Target, a GNAT family acetyltransferase from Gammaproteobacteria: MNISITSATLNDVIAITALTHELGYAANETKTQEWLTYILNSATHAVLIAVSGEALCGWIVVEKRISLEAGFKAEITGLVVSTQHRRAGVGNKLVQAAQVWATDLGLTRLAVHSNTTRDASHSFYQSLGFALKKTSHNYEKTI

Starting binder, an 88-residue minibinder: SEEEKNAKYLDDSVDIVGDVQILINKNKNAGLTEESIDELDKARDESADEMLKIADKADKSTKQLIQILIEFMKNKVYDAADEYEAQQ

The two are predicted to dock like this:
Amino acid sequence: MNISITSATLNDVIAITALTHELGYAANETKTQEWLTYILNSATHAVLIAVSGEALCGWIVVEKRISLEAGFKAEITGLVVSTQHRRAGVGNKLVQAAQVWATDLGLTRLAVHSNTTRDASHSFYQSLGFALKKTSHNYEKTI
Amino acid sequence: SEEEKNAKYLDDSVDIVGDVQILINKNKNAGLTEESIDELDKARDESADEMLKIADKADKSTKQLIQILIEFMKNKVYDAADEYEAQQ
């Protein structure tokens, strides 16, 4: 199978919506177009697609992030591979392409946000012999 | 080749992440419950263990990418738990 990775364009909205819906997301074309338009106009985001022939096999979203104390990094924020193209190298090609994108921007770290609160709570209770059934609650305020 | 083996390890890891995401989406579409969160927690732990075994076979670069994918997958499960808690 010959898989190529390219940047998404607005011409891909229908195919992206269909694939995203196939994976069980509550996707629709209007929202997908709105969100893709925002991402494509962002200098700090990339949406990369995997294509075999004319079939969309998957997509990945990667973001340039900044923290004042730790500097820049790249973060994978979305990753979808079609169940019809499993074990075909799609996932490998998408992740490698996100890494290349980050490197081309001069980034030296590819990372993902760690939920240390949930992990720390889990490890704490396990050290005391608790089974993981109901764990920590995160607090959130709607603004 | 070693390159081909590592490409397969990464690809297999992405597929596992996808399986967990499909399960998350199925549970969200049916309406999250305490039982849903228990199922997702179990899938997270089992998938993380499987991915760690794959990572142990991989070269250093691929292992690091798989470790990133493990955290990515865990965060998706935590997001579902956060959504359930917000509904309570």

The binder's first helix lies along the target's R86–G89 loop and the helix that follows, reaching across to L23–Y25. Its third helix covers the target's I76–L79 and L110–V112 strands and extends to R118 and D119. All structures and binding effects here are computational predictions, with no experimental measurement behind them. Each variant is compared with the parent sequence, the best design up to that point.

## Variant 1: L10W

Binder L10, in the first helix, packs against target N92, V95 and Q96. Tryptophan here is predicted to be severely damaging, and no reliable complex emerges. The indole may be too large to fit against the target helix.

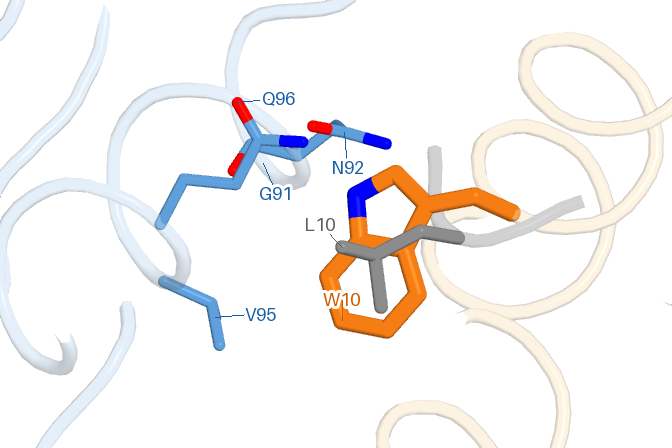
L10W beside target N92, V95 and Q96, with the old side chain gray, the new one orange and target residues blue. Here and below, any dashes link polar atoms that lie close in one sampled model; the discussion ignores those that don't recur across predictions.

## Variant 2: L65K/L69V/N75D

In the binder's third helix, L65 rests on target V95, L69 grazes L79, and N75 hydrogen-bonds to the H113 backbone. The combination is computed to be highly unfavorable, leaving the binding mode uncertain. Aspartate lacks asparagine's side-chain hydrogen-bond donor and lysine brings charge to a nonpolar contact, but neither can be singled out.

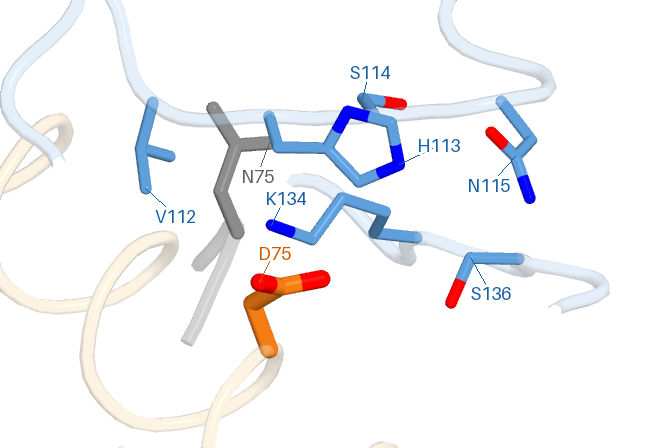
N75D near target H113, S114 and N115.

## Variant 3: Q21R/L65A/D82E

Binder Q21 packs on and hydrogen-bonds to target Y25, L65 contacts V95, and D82 forms a salt bridge with R118. Together the changes are expected to hurt badly, and the binder finds no dependable placement. Alanine may leave V95 uncovered, or the longer polar side chains may miss their partners.

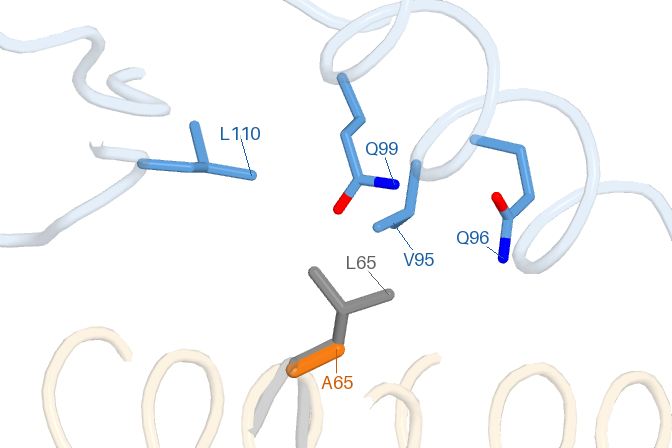
L65A, overlaid on the parent's pose, near target V95, Q96 and Q99.

## Variant 4: D15Q

Binder D15 forms a salt bridge with target R86 and a hydrogen bond to the R87 backbone. This change alone is predicted to diminish binding sharply, with no convincing pose. Glutamine is neutral and longer, so this arginine-bearing loop probably needs aspartate's charge, its short reach, or both.

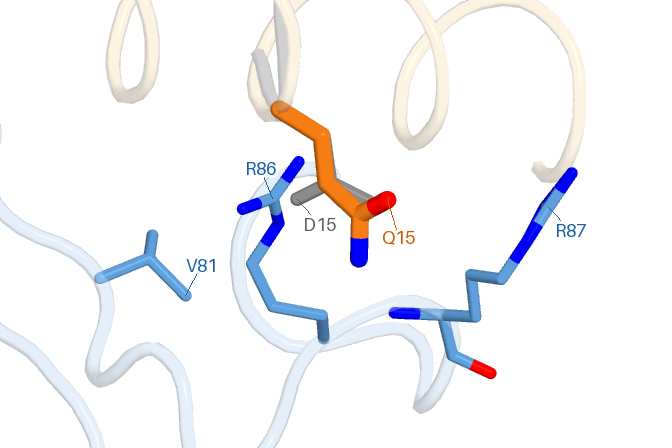
D15Q, overlaid on the parent's pose, beside target R86 and R87.

## Variant 5: D11I

Binder D11 hydrogen-bonds to the target backbone from G89 to N92, where the loop enters a helix. Isoleucine is predicted to be very damaging, and the complex is no longer modelled with confidence. Backbone NH groups at a helix's start are natural partners for a carboxylate, and a hydrocarbon would likely leave them unsatisfied.

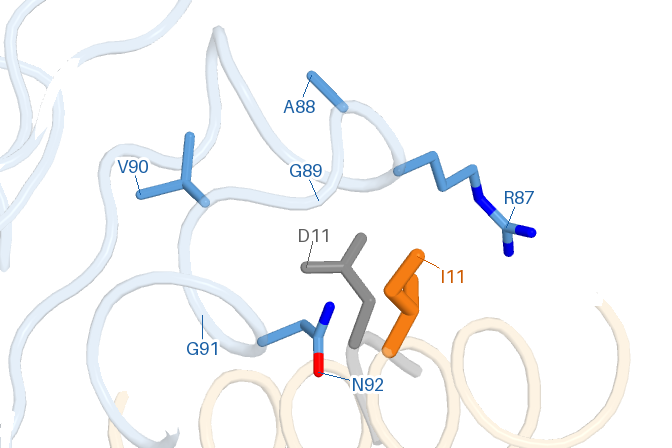
D11I beside target G89, V90, G91 and N92.

## Variant 6: L10F/N29L/L69F

Binder L10 lies against target N92, V95 and Q96, N29 hydrogen-bonds to the G24 backbone, and L69 brushes L79. The set is computed to be strongly unfavorable and yields no trustworthy pose. Crowding at position 10 would echo L10W, although losing N29's polar group or enlarging residue 69 could also be responsible.

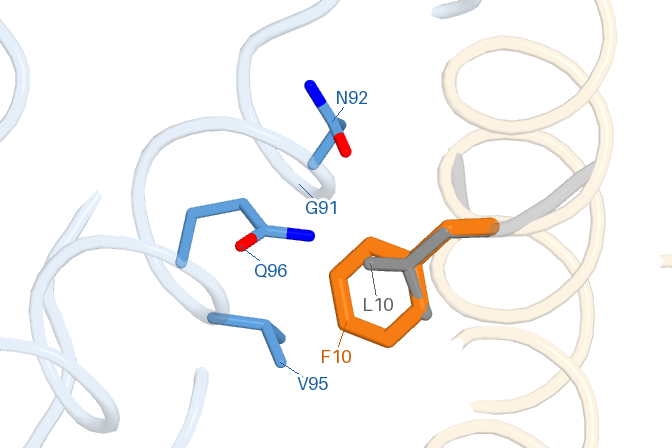
L10F, overlaid on the parent's pose, near target N92, V95 and Q96.

## Variant 7: D19Y

Binder D19 pairs with target R86 in a salt bridge. Tyrosine is expected to hurt greatly, leaving the docking unresolved. As with D15Q, removing an acid beside R86 seems costly, though the ring's bulk may contribute.

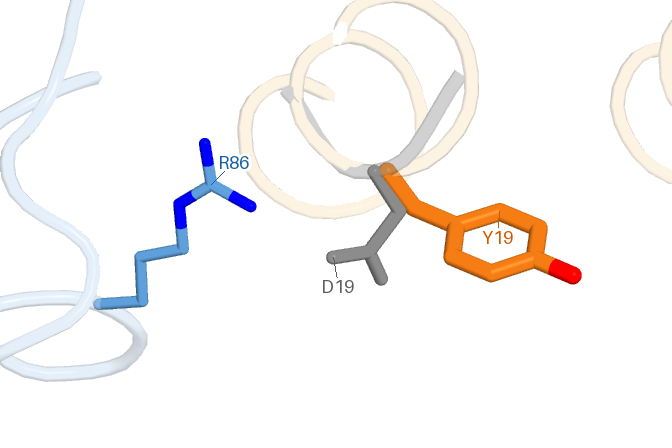
D19Y next to target R86.

## Variant 8: G18N

Binder G18, in the first helix, has no stable contact with the target. Asparagine is predicted to boost binding, and this variant becomes the parent sequence. N18 packs on target V81 and hydrogen-bonds to its backbone, apparently filling a vacancy with an amide suited to the strand's edge.

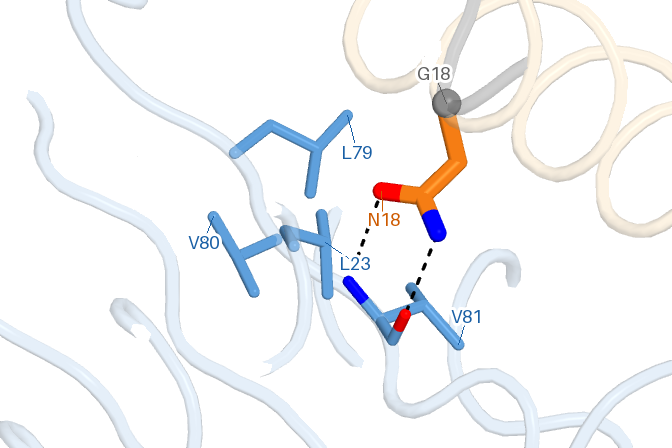
G18N near target L79, V80 and V81.

## Variant 9: A7T/E71T/E85T

Binder A7 skims target N92, E71 packs on V112 near the like-charged D119, and E85 now rests on K134. The threonines are computed to be unfavorable and are dropped. T7 packs on N92 and T71 retains V112, but T85 loses its target contact, while binder Y78 gives up its packing on N115 and hydrogen bond to D119. These losses may outweigh any relief of charge repulsion.

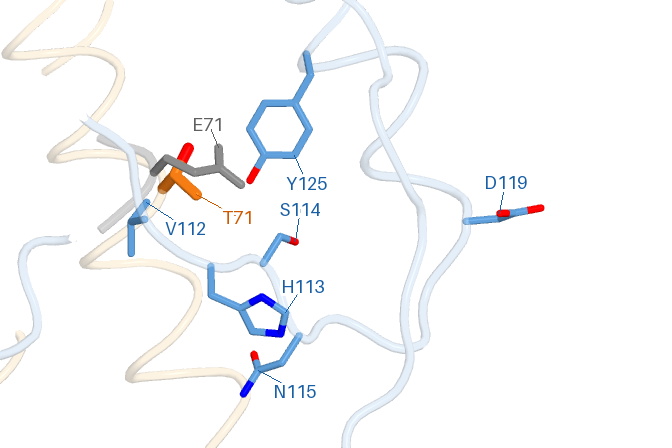
E71T near target V112 and D119.

## Variant 10: K74R

Binder K74, in the third helix, has no persistent partner on the target. Arginine is predicted to be tolerated, with about the same result, so the parent sequence stays. R74 also finds no partner. Binder Q67, I70 and E71 gain packing on target L128, F124 and Y125, respectively, and E71 no longer sits close to D119, without evident net benefit.

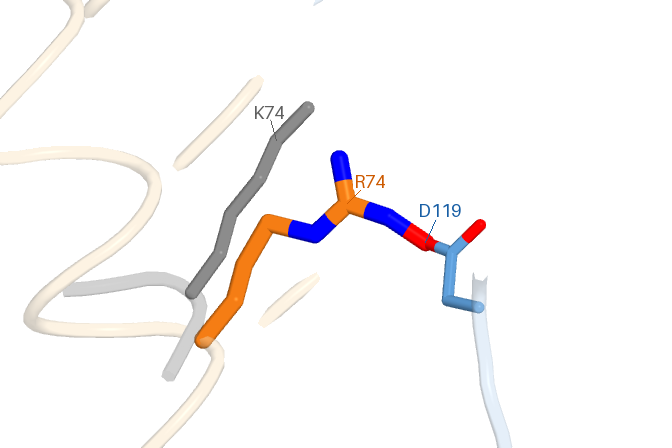
K74R near target D119.

## Variant 11: A7G/D12E/L65Q

Binder A7 and D12 only graze target N92 and R87, respectively, while L65 packs on V95. The trio is predicted to be advantageous, and all three changes enter the parent sequence. G7 still skims N92, E12 packs on R87, and Q65 keeps V95 while hydrogen-bonding to Q96 and Q99. Binder D15 and K74 gain salt bridges to R87 and D119, though L10 loses Q96. The added polar contacts plausibly explain the gain, but the credit cannot be divided.

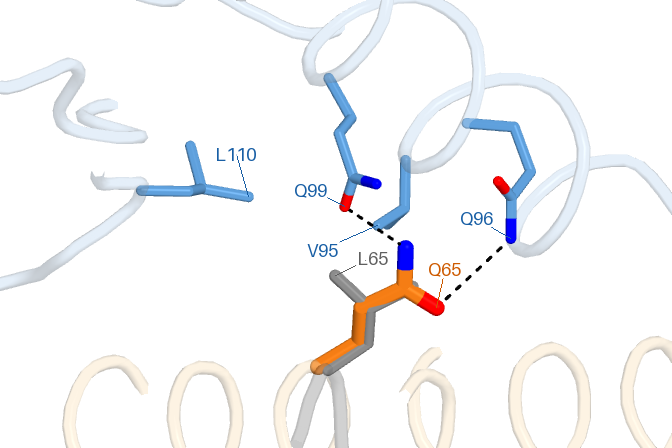
L65Q beside target V95, Q96 and Q99.

## Variant 12: G7A/N25G/Q65L

Binder G7 lightly touches target N92, N25 hydrogen-bonds to the L23 backbone and packs on G24 and Y25, and Q65 engages V95, Q96 and Q99. This variant is predicted to diminish binding and is set aside. A7 remains marginal, G25 hardly reaches the target, and L65 keeps only V95. The K74–D119 salt bridge and Y78's packing on D119 also disappear. New contacts from binder Q21 to L79 and I68 to A111 apparently fail to offset these losses.

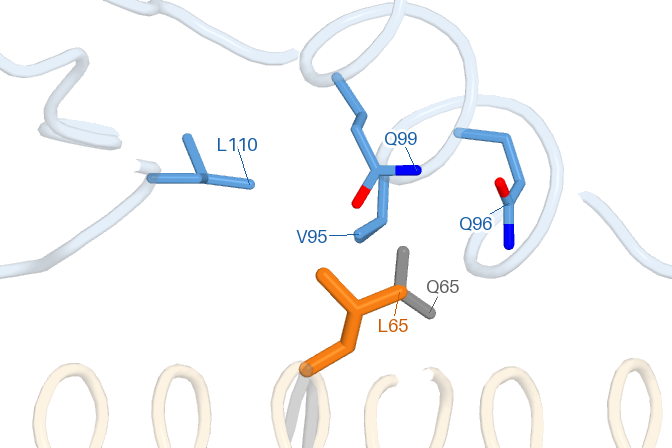
Q65L beside target V95, Q96 and Q99.

## Variant 13: V14Y

Binder V14 sits against target L79 and G91. Tyrosine is computed to be deeply unfavorable, and no credible complex forms. A glycine in the target lets the binder's helix approach closely, probably leaving room for valine but not for an aromatic ring.

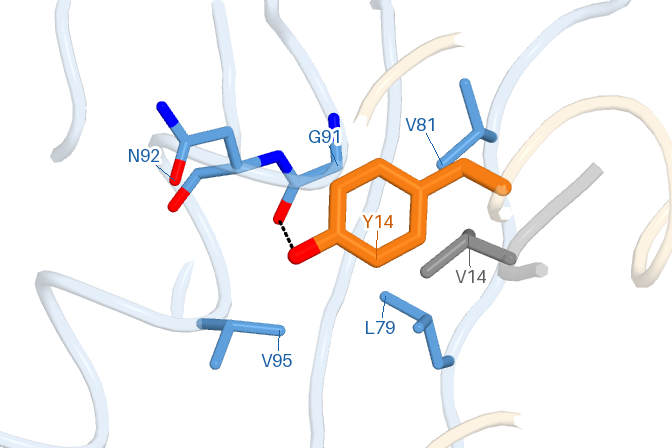
V14Y near target L79, V81 and G91.

## Variant 14: D11I/E71F/A81G

Binder D11 now hydrogen-bonds to the target backbone from A88 to N92, E71 packs on V112 near D119, and A81 brushes R118. The changes are expected to hurt severely, with no well-defined pose. D11I was similarly damaging alone, so it may suffice here, and little can be learned about the other two.

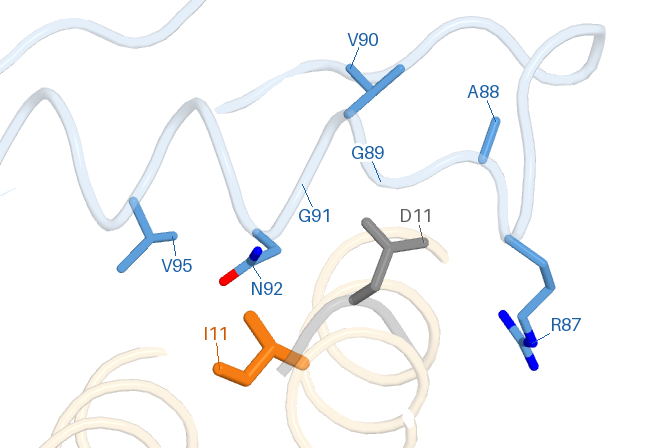
D11I, overlaid on the parent's pose, beside target A88 through N92.

## Variant 15: K74R

In the current parent sequence, binder K74 forms a salt bridge with target D119. Arginine is now expected to help, and it is carried forward. R74 has no lasting target contact and binder Y78 loses its packing on D119, while I68 gains A111. The contacts do not readily explain the improvement, and the earlier neutral result suggests that it depends on the surrounding sequence.

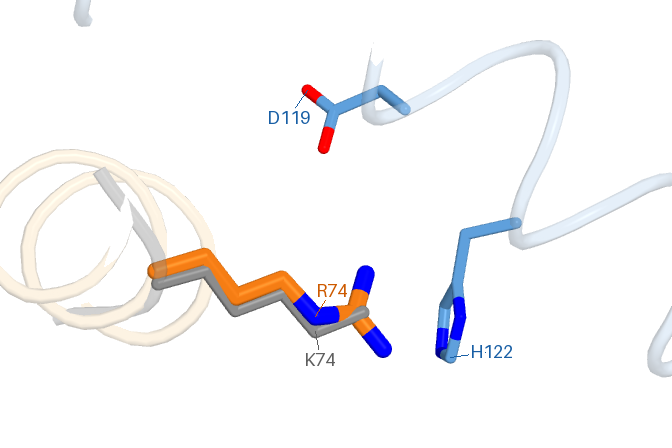
K74R near target D119 and H122.

## Variant 16: R44F/Q65L/I68L

Binder R44, in the second helix, makes no regular target contact, Q65 packs on V95 and hydrogen-bonds to Q96 and Q99, and I68 lies on L110 and A111. The combination is computed to be favorable and is kept. F44 stays off the target, L65 packs on V95 and Q99, and L68 extends its coverage to V112. Binder Q21 gains a hydrogen bond to the L79 backbone, and N75 and D79 gain hydrogen bonds to N115, while packing on R87, Y25 and I76 is reduced. Better seating of the third helix is a plausible cause, though no change is isolated. Q65L has now appeared in both a loss and a gain, so glutamine is evidently not essential.

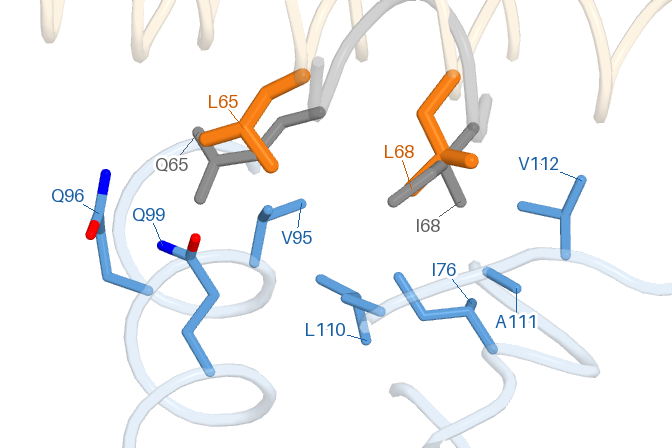
Q65L and I68L near target V95, Q99, L110, A111 and V112.

## What the target wants

Variant 16 is the best design overall: SEEEKNGKYLDESVDIVNDVQILINKNKNAGLTEESIDELDKAFDESADEMLKIADKADKSTKQLIQLLIEFMRNKVYDAADEYEAQQ

It differs from the start by A7G/D12E/G18N/R44F/I68L/K74R and is predicted to bind far better, with a confidently modelled interface.

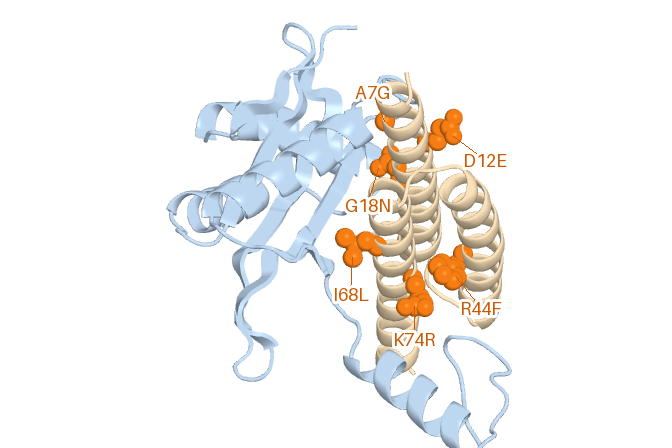
The final complex, with the target pale blue, the binder pale orange and side chains that differ from the start as orange spheres.

The clearest preferences lie in the binder's first helix. The predictions favor aspartate at 11 against the target's A88–N92 backbone, aspartates at 15 and 19 facing R86 and R87, and asparagine at 18 for the V81 backbone. Beside these, they favor modest aliphatic side chains, L10 on V95 and V14 on L79 and G91.

Other preferences are less certain, because those positions changed only in groups or not at all. Binder Q21, N25 and N29 supply amides to the target's L23–Y25 region. L68 and F72 provide nonpolar cover for the strands, while position 65 accepts leucine or glutamine against V95. N75 and D79 hydrogen-bond around N115, D82 and E85 pair with R118, and the second helix's E34 and D38 meet K134.

Above all, the predictions favor keeping the acids at 11, 15 and 19 and avoiding bulky aromatic rings at 10 and 14.